The target is a bacterial DUF2087 domain-containing protein, or possibly one domain of it.

Target sequence: MDDALKPYLDAESRITRWPTRKMKQDRAPLLAYLAAKFALGTFYNEKQVNELLKQWHTFEDWALLRRELIEQGYLQRNANGQAYWRTPGEKAYQDKEF

Starting nanobody, numbered sequentially along the chain: QVQLQESGGGLVQAGSSLRLACAATGSLSRFGLVGWYRQAPGKQRGMVAIISSNGFAVYADSVKGRFTISRDNAKNTVYLQMNSLKPEDTATYYCHAELKGVSVDYPNEGIYWGQGTQVTVSS

The two are predicted to dock like this:
């Protein structure tokens, strides 16, 4: 387990708060942790993404977490949000900026 | 082990069609998502089309309406029908597969790539 995550986890391994601006370096490890909860080879609809995120955090802000997972490239989605999927491979595919 | 072998690439004129095929060793039913990525010179590898075991497909915006993905589990093959080809579709096309239900700390496990097939579309 990444030591940077320990202050953010409860006894049930759920994330208890979003790192503040002063602690923003902890956001990437936290998002990687959440991304690992998504199975490869699976499409999720938005409701399923939200339900999975509700399972792994305690502060009722799955919209924030979902947005960050997409924006930081841990998840992908189609334009209308019908399907989400875990980005294949480590974030190397995030370097889609040309 | 799993091997993915692409075929069907080539050099064609703009407006033409091509059908790519990807043959998998073993059973294709092991994979929850299969599909195609492409990489043009100087670009990153990007998703073209992926299809679930249920048959639900997603496409890159640039190919919607022109490309159709399908999977034939009986033949262990994934197809990409590419119609109305444009020069900007020129790329190496890679077959891609992900095992069902694999949740891992490192995303490389359960992920498979073919060696690629070249598609070149001339104007």
């Amino acid at each position: 387990m990444d030591d940077a995550l320990k202050p953010y986890l409860d006894a049930e391994s759920r994330i208890t708060r979003w790192p503040t601006r002063k602690m923003k370096q902890d956001r990437a490890p936290l998002l990687a942790y959440l991304a690992a909860k998504f199975a490869l080879g699976t499409f999720y609809n938005e409701k399923q993404v939200n339900e999975l995120l509700k399972q792994w955090h305690t502060f009722e802000d799955w919209a924030l977490l979902r947005r960050e997972l997409i924006e930081q490239g841990y998840l992908q989605r189609n334009a209308n949000g019908q399907a989400y999927w875990r980005t294949p491979g480590e974030k190397a595919y995030q370097d889609k900026e040309f | 082990q799993v091997q993915l072998q692409e075929s069907g690439g080539g050099l064609v004129q703009a407006g033409s069609s091509l059908r790519l095929a990807c043959a998998a060793t073993g059973s294709l039913s092991r994979f929850g998502l299969v599909g195609w990525y492409r990489q043009a010179p100087g670009k990153q590898r990007g998703m073209v089309a992926i299809i679930s075991s249920n048959g639900f497909a997603v496409y890159a915006d640039s190919v919607k309406g022109r490309f159709t993905i399908s999977r034939d589990n009986a033949k262990n093959t994934v197809y990409l029908q590419m119609n109305s080809l444009k020069p900007e579709d020129t790329a190496t096309y890679y077959c891609h597969a992900e095992l069902k239900g694999v949740s891992v700390d490192y995303p490389n496990e359960g992920i498979y790539w073919g060696q690629g097939t070249q598609v070149t579309v001339s104007s």

All structures and outcomes here come from a predictive model, not from measurement, and real binding may differ.

The first step makes two substitutions in the binder's CDR3, V to D at position 104 and E to T at position 109. The variant is predicted to bind far more weakly than its parent, the starting design. In the parent, the backbone of V104 hydrogen-bonds to target R86, and E109 only grazes target L40. The variant cannot be placed on the target reliably, so neither substitution can be singled out, and both are dropped.

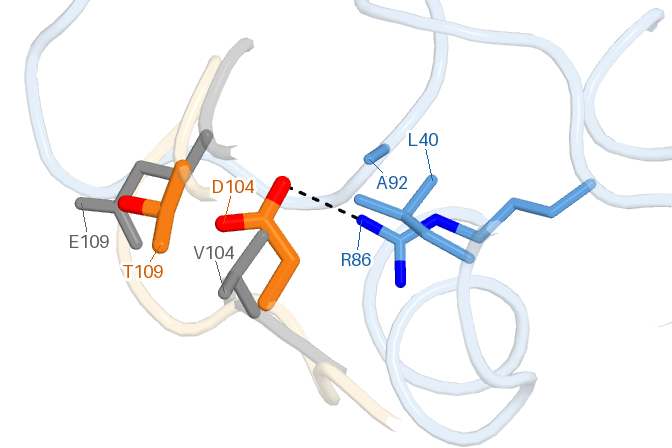
V to D at position 104 and E to T at position 109 near target L40, R86 and A92, with old side chains gray, new ones orange and target residues blue. The close-ups each come from a single predicted structure, whose polar contacts are dashed; the description keeps to bonds found in a majority of the models.

Next comes V to T at position 58, in CDR2. Weaker binding is predicted, and the parent stays. V58 rests against target F43, N78 and W85, whereas with threonine the model finds no dependable pose. The two side chains have nearly the same shape, which suggests that a hydroxyl is a poor replacement for a methyl beside these two aromatic rings.

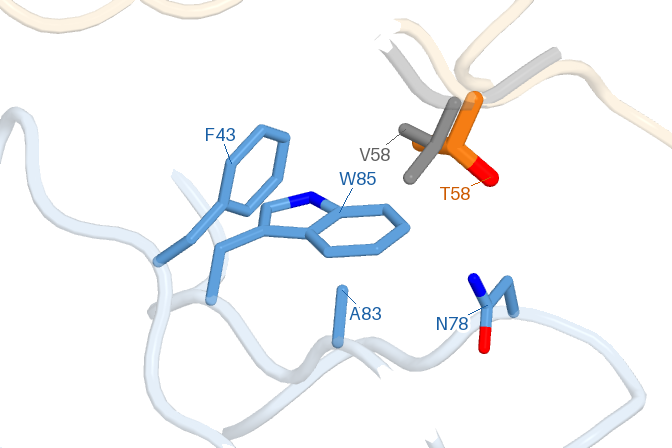
V to T at position 58, with target F43, N78, A83 and W85.

Also in CDR2, the following step substitutes S to D at position 52. This variant is predicted to bind more tightly and becomes the parent. Serine and aspartate both lie against target F43, so the contacts do not explain the gain. They do show that a short, charged side chain can be accommodated next to this ring.

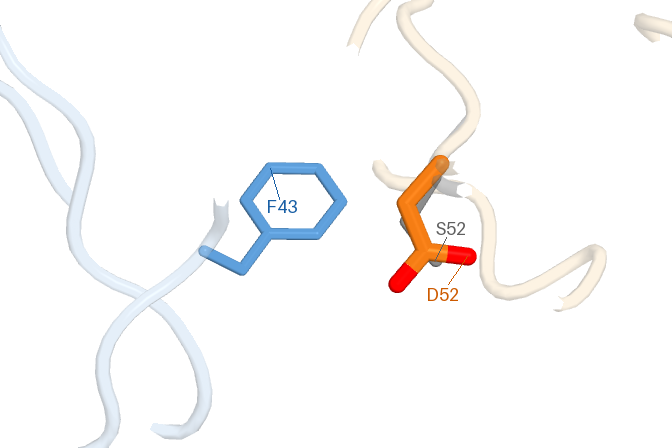
S to D at position 52, beside target F43.

Two neighbors in CDR3 then change together, S to T at position 103 and V to P at position 104. The prediction is for tighter binding, and both are carried forward. Residue 103 adds a light touch on target F38 to those on A36 and A39. V104 lies against target L40 in this parent, and proline keeps that contact while also reaching R86. Its ring may steady the loop as well, although the credit cannot be divided between the two substitutions.

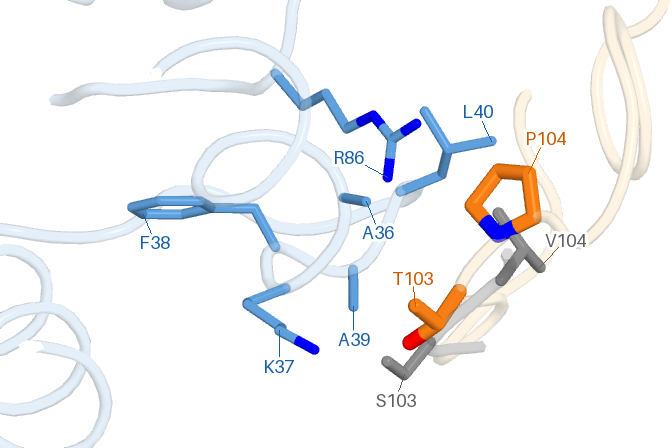
S to T at position 103 and V to P at position 104, with target A36, K37, F38, A39, L40 and R86.

The next step combines G to D at position 32, in CDR1, with G to S at position 110, in CDR3. The pair is expected to bind much more weakly and is discarded. The glycines barely reach the target, G32 at G41 and G110 at L40, yet the variant has no trustworthy pose. Either glycine may matter for the backbone shape it permits.

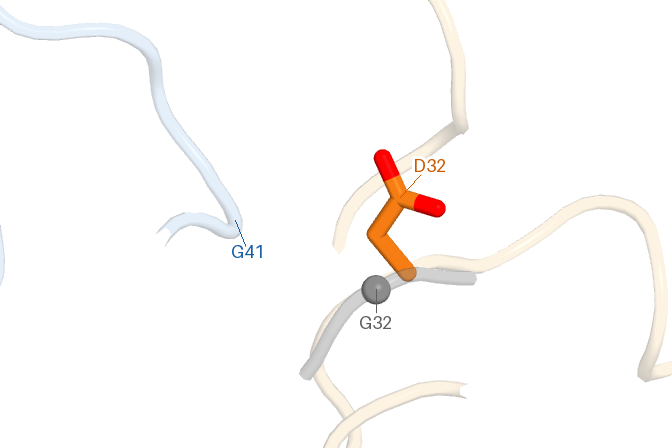
G to D at position 32, near target G41.

With F to I at position 56, in CDR2, and G to N at position 110, the binder is predicted to bind more weakly, so neither is kept. Isoleucine still meets target F43, asparagine still skims target L40, and binder T103 even settles against target A39. The loss could reflect the missing aromatic ring or the reduced backbone freedom, but the contacts do not decide between them.

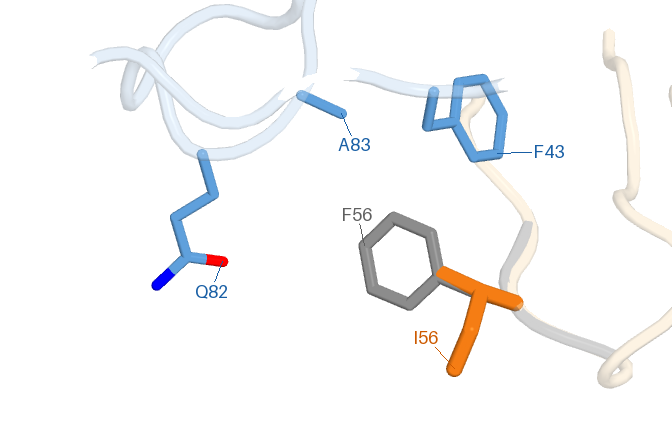
F to I at position 56, with target F43, Q82 and A83.

Within CDR3, Y to V at position 106 is paired with E to N at position 109. Predicted binding weakens, and the parent is retained. The tyrosine's faint contact with target Y93 disappears, while residue 109 stays at the edge of target L40. Elsewhere, binder G101 loses its backbone hydrogen bond with target L40, and binder P104 leaves target R86. Residues that hardly touch the target thus seem able to influence how the rest of the loop sits.

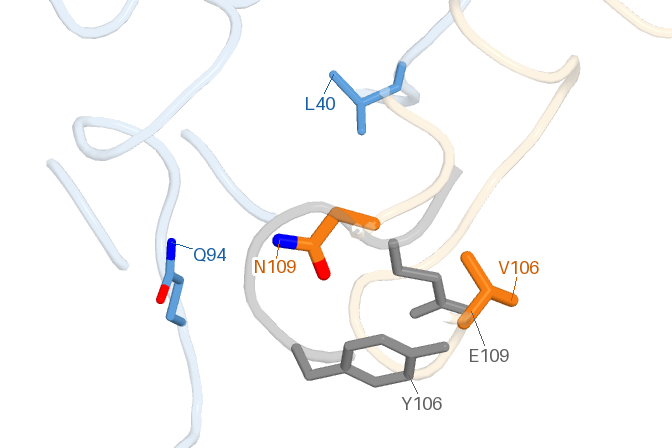
Y to V at position 106 and E to N at position 109, with target L40 and Q94.

A single substitution follows, G to T at position 110. It is predicted to bind more weakly and is set aside. Both residues only brush target L40, so no lost contact accounts for the result. Serine, asparagine and threonine here have each appeared in a less favored variant, and this isolated case supports the inference that the loop benefits from glycine's flexibility or small size.

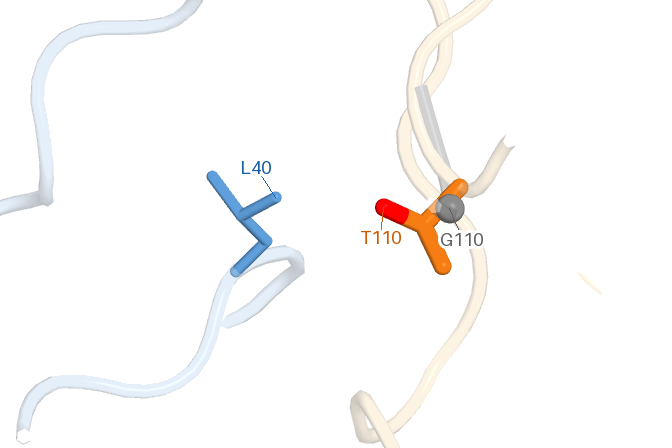
G to T at position 110, beside target L40.

The step P to S at position 107, in CDR3, leaves predicted binding about the same, and the parent stands. Proline leans on target Y93, while serine has no lasting contact. Meanwhile, binder T103 comes to rest on target A39, and the backbone of binder P104 hydrogen-bonds to target R86. These gains may offset the loss.

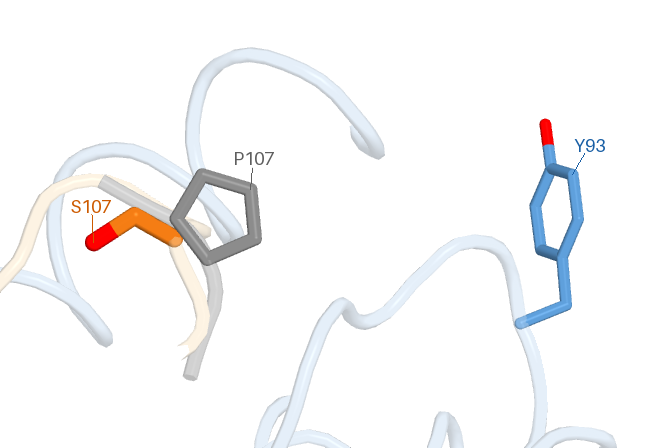
P to S at position 107, with target Y93.

Four substitutions then arrive at once: I to F at position 50 and D to I at position 52 in CDR2, with T to I at position 103 and E to Y at position 109 in CDR3. The model predicts far weaker binding, and none survives. In the parent, I50 contacts target F43 and W85, and D52 contacts F43, while the other two are peripheral. The variant has no reliable pose. Crowding around the target's rings is one possible cause, but no substitution is isolated.

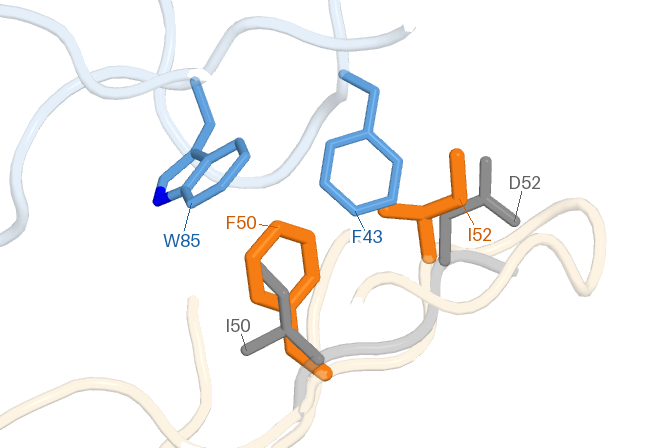
I to F at position 50 and D to I at position 52, with target F43 and W85, the variant being laid onto the earlier design's pose.

In CDR1, the next substitution is L to M at position 33. The variant is expected to bind more weakly and is not adopted. Methionine covers the same target residues as leucine, G41, T42 and F43, and the binder even adds contacts from F56 to target A83 and from T103 to target A39. Leucine's compact, branched shape may simply fit better than a longer, more flexible chain.

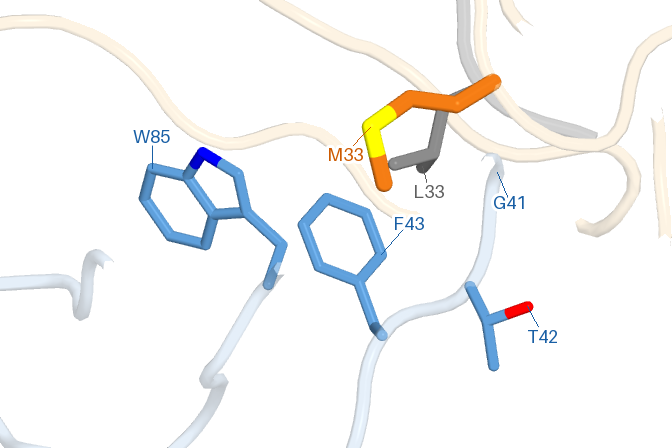
L to M at position 33, with target G41, T42, F43 and W85.

For F to Y at position 56, predicted binding is essentially unchanged, and the parent keeps its phenylalanine. Either ring lies against target F43. The added hydroxyl appears to be tolerated without contributing anything useful.

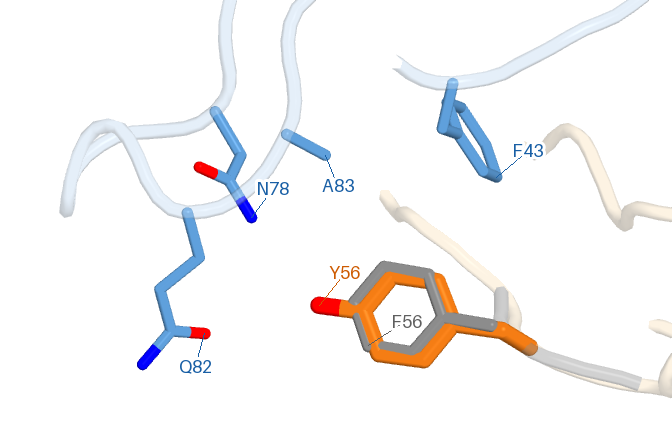
F to Y at position 56, with target F43, N78, Q82 and A83.

The following step alters CDR3 in four places: G to S at position 101, D to G at position 105, P to S at position 107 and E to R at position 109. This design is predicted to bind more tightly, and it becomes the parent with all four.

The pose shifts. Where D105 had no stable contact, the backbone of G105 hydrogen-bonds to the backbone of target A36 and to target R86. Binder P104 moves off target L40 and R86 onto K37 and F38, binder Y106 now lies against target A32, Y33 and A36, and binder E98 gains packing on target G41. In exchange, binder residues 101 and 102 give up their backbone hydrogen bonds with target L40. S107 and R109 touch the target only lightly. Glycine plausibly lets the loop approach the target helix closely, but only the substitution at 107 has been tried alone, with little effect, so the gain belongs to the group.

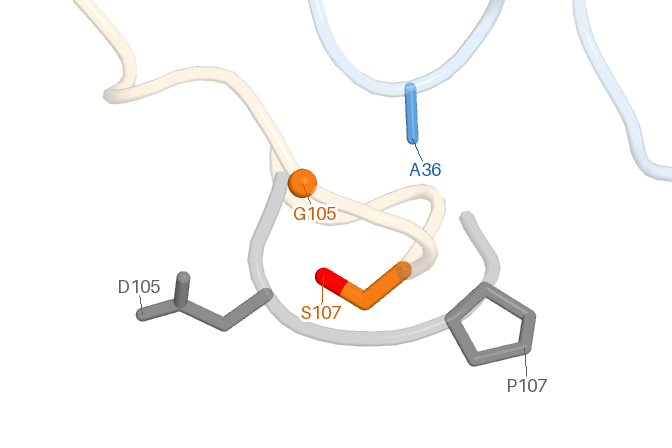
D to G at position 105 and P to S at position 107, with target A36, the old binder being laid onto the new pose.

On this parent, N to D at position 108, in CDR3, gives weaker predicted binding and is rejected. Asparagine sits against target G89, whereas aspartate merely grazes target E90. Packing is also lost between binder E98 and target G41 and between binder P104 and target A39. As the two side chains are alike in size, repulsion between the new negative charge and target E90 is a reasonable explanation.

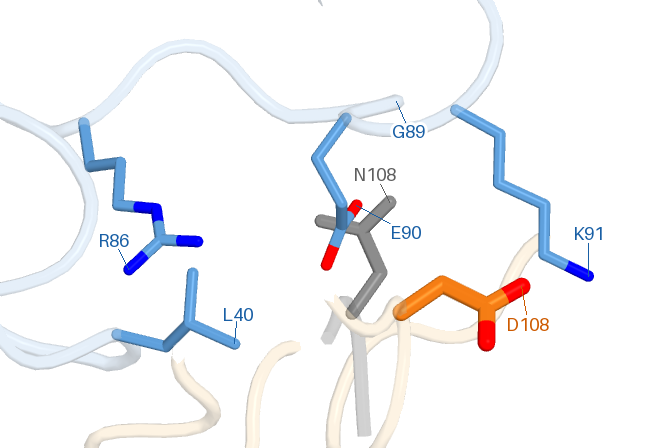
N to D at position 108, with target L40, R86, G89, E90 and K91.

The substitution V to I at position 102, also in CDR3, is predicted to make the binder bind more weakly, so valine remains. Valine scarcely touches target A39, while isoleucine presses against target L40. A new hydrophobic contact would ordinarily look helpful, and the contacts leave this result unexplained.

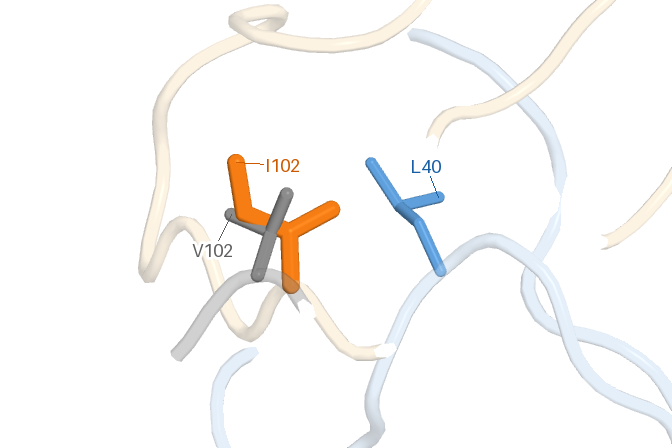
V to I at position 102, beside target L40.

Returning to CDR1, the next step is L to Y at position 33. Much weaker binding is expected, and the parent is unchanged. The tyrosine keeps target G41 and F43 but trades T42 for W85. Binder F56 gains target A83, while binder P104 loses target F38 and A39. The bulky ring may disturb the seating of the neighboring loops. Taken with the methionine result, this suggests a site closely matched to leucine.

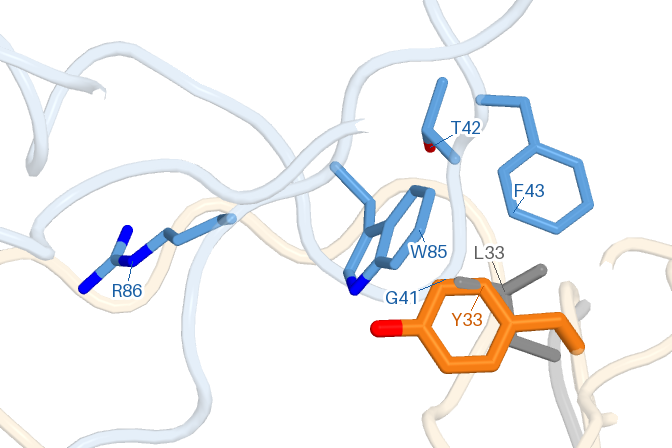
L to Y at binder position 33, with target G41, T42, F43, W85 and R86.

In CDR2, D to F at position 52 accompanies V to K at position 58. Together they are predicted to bind far more weakly, and both are abandoned. Each original residue contacts target F43, and V58 also meets target N78 and W85, but the variant yields no credible pose. A charged lysine at 58 would plausibly suffer as the polar threonine did, though the large ring at 52 may contribute too.

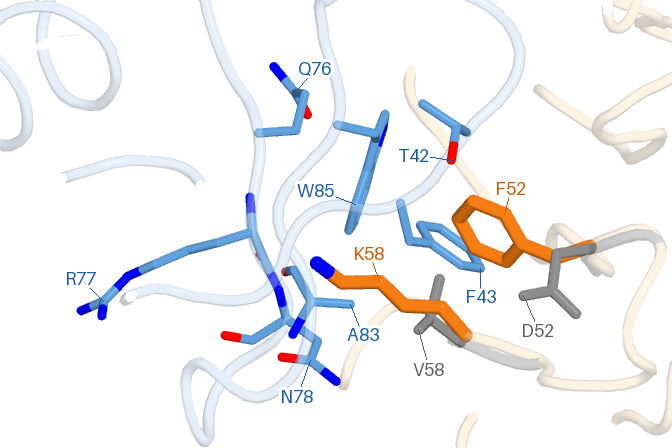
D to F at position 52 and V to K at position 58, with target F43, N78, W85 and nearby residues, the variant being laid onto the earlier design's pose.

Another step joins F to I at position 56 with three CDR3 substitutions, G to L at position 105, Y to R at position 106 and S to P at position 107. Predicted binding falls sharply, and the parent is kept. I56 still contacts target F43, but the pose shifts. L105 makes neither of glycine's hydrogen bonds, and R106 loses the tyrosine's hold on target A32, Y33 and A36. P107 lands on target A92 and Y93, while binder P104 leaves target K37 and F38 and binder E98 loses its packing on target G41. The loop's release from the helix probably explains much of the drop, although the individual shares are unknown.

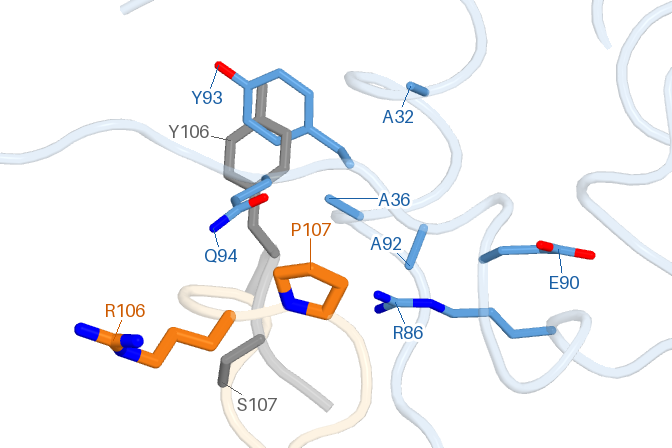
Y to R at position 106 and S to P at position 107, with target A32, A36, R86, E90, A92, Y93 and Q94.

The substitutions G to R at position 32 and D to L at position 52 produce a variant predicted to bind much more weakly, and they are not carried forward. The binder adopts a different pose. R32 hydrogen-bonds to the backbone of target R77, where glycine had grazed target G41, and residue 52 moves from target F43 to W85 and P88. These contacts apparently do not make up for the arrangement they replace. Every large hydrophobic residue tried at 52 has fared poorly, though always in company with other substitutions.

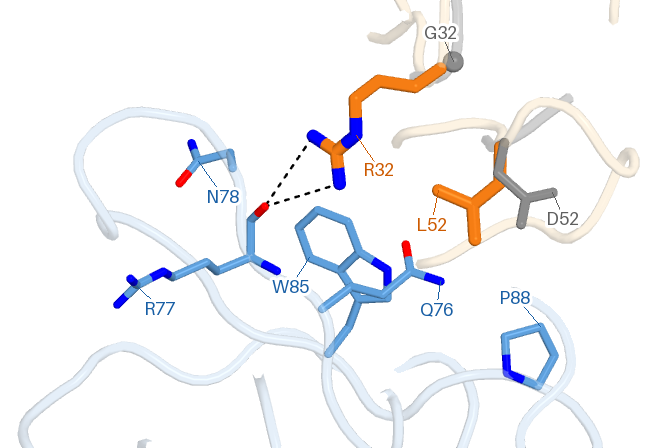
G to R at position 32 and D to L at position 52, with target Q76, R77, N78, W85 and P88, the old binder being laid onto the new pose.

The best design overall is the parent that emerged from the four-part CDR3 step. It differs from the start by D52, S101, T103, P104, G105, S107 and R109. It is predicted to bind far more tightly than the starting nanobody, and its interface is modelled with confidence.

Final sequence: QVQLQESGGGLVQAGSSLRLACAATGSLSRFGLVGWYRQAPGKQRGMVAIIDSNGFAVYADSVKGRFTISRDNAKNTVYLQMNSLKPEDTATYYCHAELKSVTPGYSNRGIYWGQGTQVTVSS

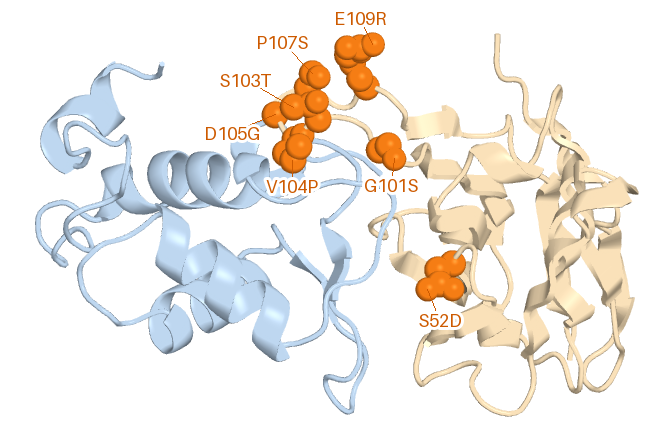
The whole final complex, with the target pale blue, the binder pale orange and the side chains that differ from the start shown as orange spheres.

Against this target, the predictions favor a closely fitted, mostly nonpolar surface around target F43 and W85. The binder supplies it with leucine at 33, isoleucine at 50, a small nonpolar valine at 58 and framework M47. Phenylalanine or tyrosine serves at 56, and aspartate is preferred to serine at 52. Nearby, binder Y37, H96 and I111 cover target P88, I111 also meets target L40, and binder E98 hydrogen-bonds to the backbone of target G41.

The predictions also favor a CDR3 that lies along the target from A32 to A39. In the best design, proline at 104 rests on target K37, F38 and A39, glycine at 105 offers its backbone to target A36 and R86, and an aromatic residue at 106 covers target A32, Y33 and A36. The evidence supports these three as a set. A neutral asparagine at 108, valine at 102 and glycine at 110 are each preferred to the replacement tested alone.

The changes to avoid, on these predictions, are a longer or bulkier residue at binder position 33, polarity at 58, a negative charge at 108 and a side chain at 110. Large hydrophobic residues at 52 and replacements for the glycines at 32 and 105 are also suspect, though they were tried only in combination. Throughout, added contacts are an unreliable guide, and the model seems to reward fit and loop shape more than bulk.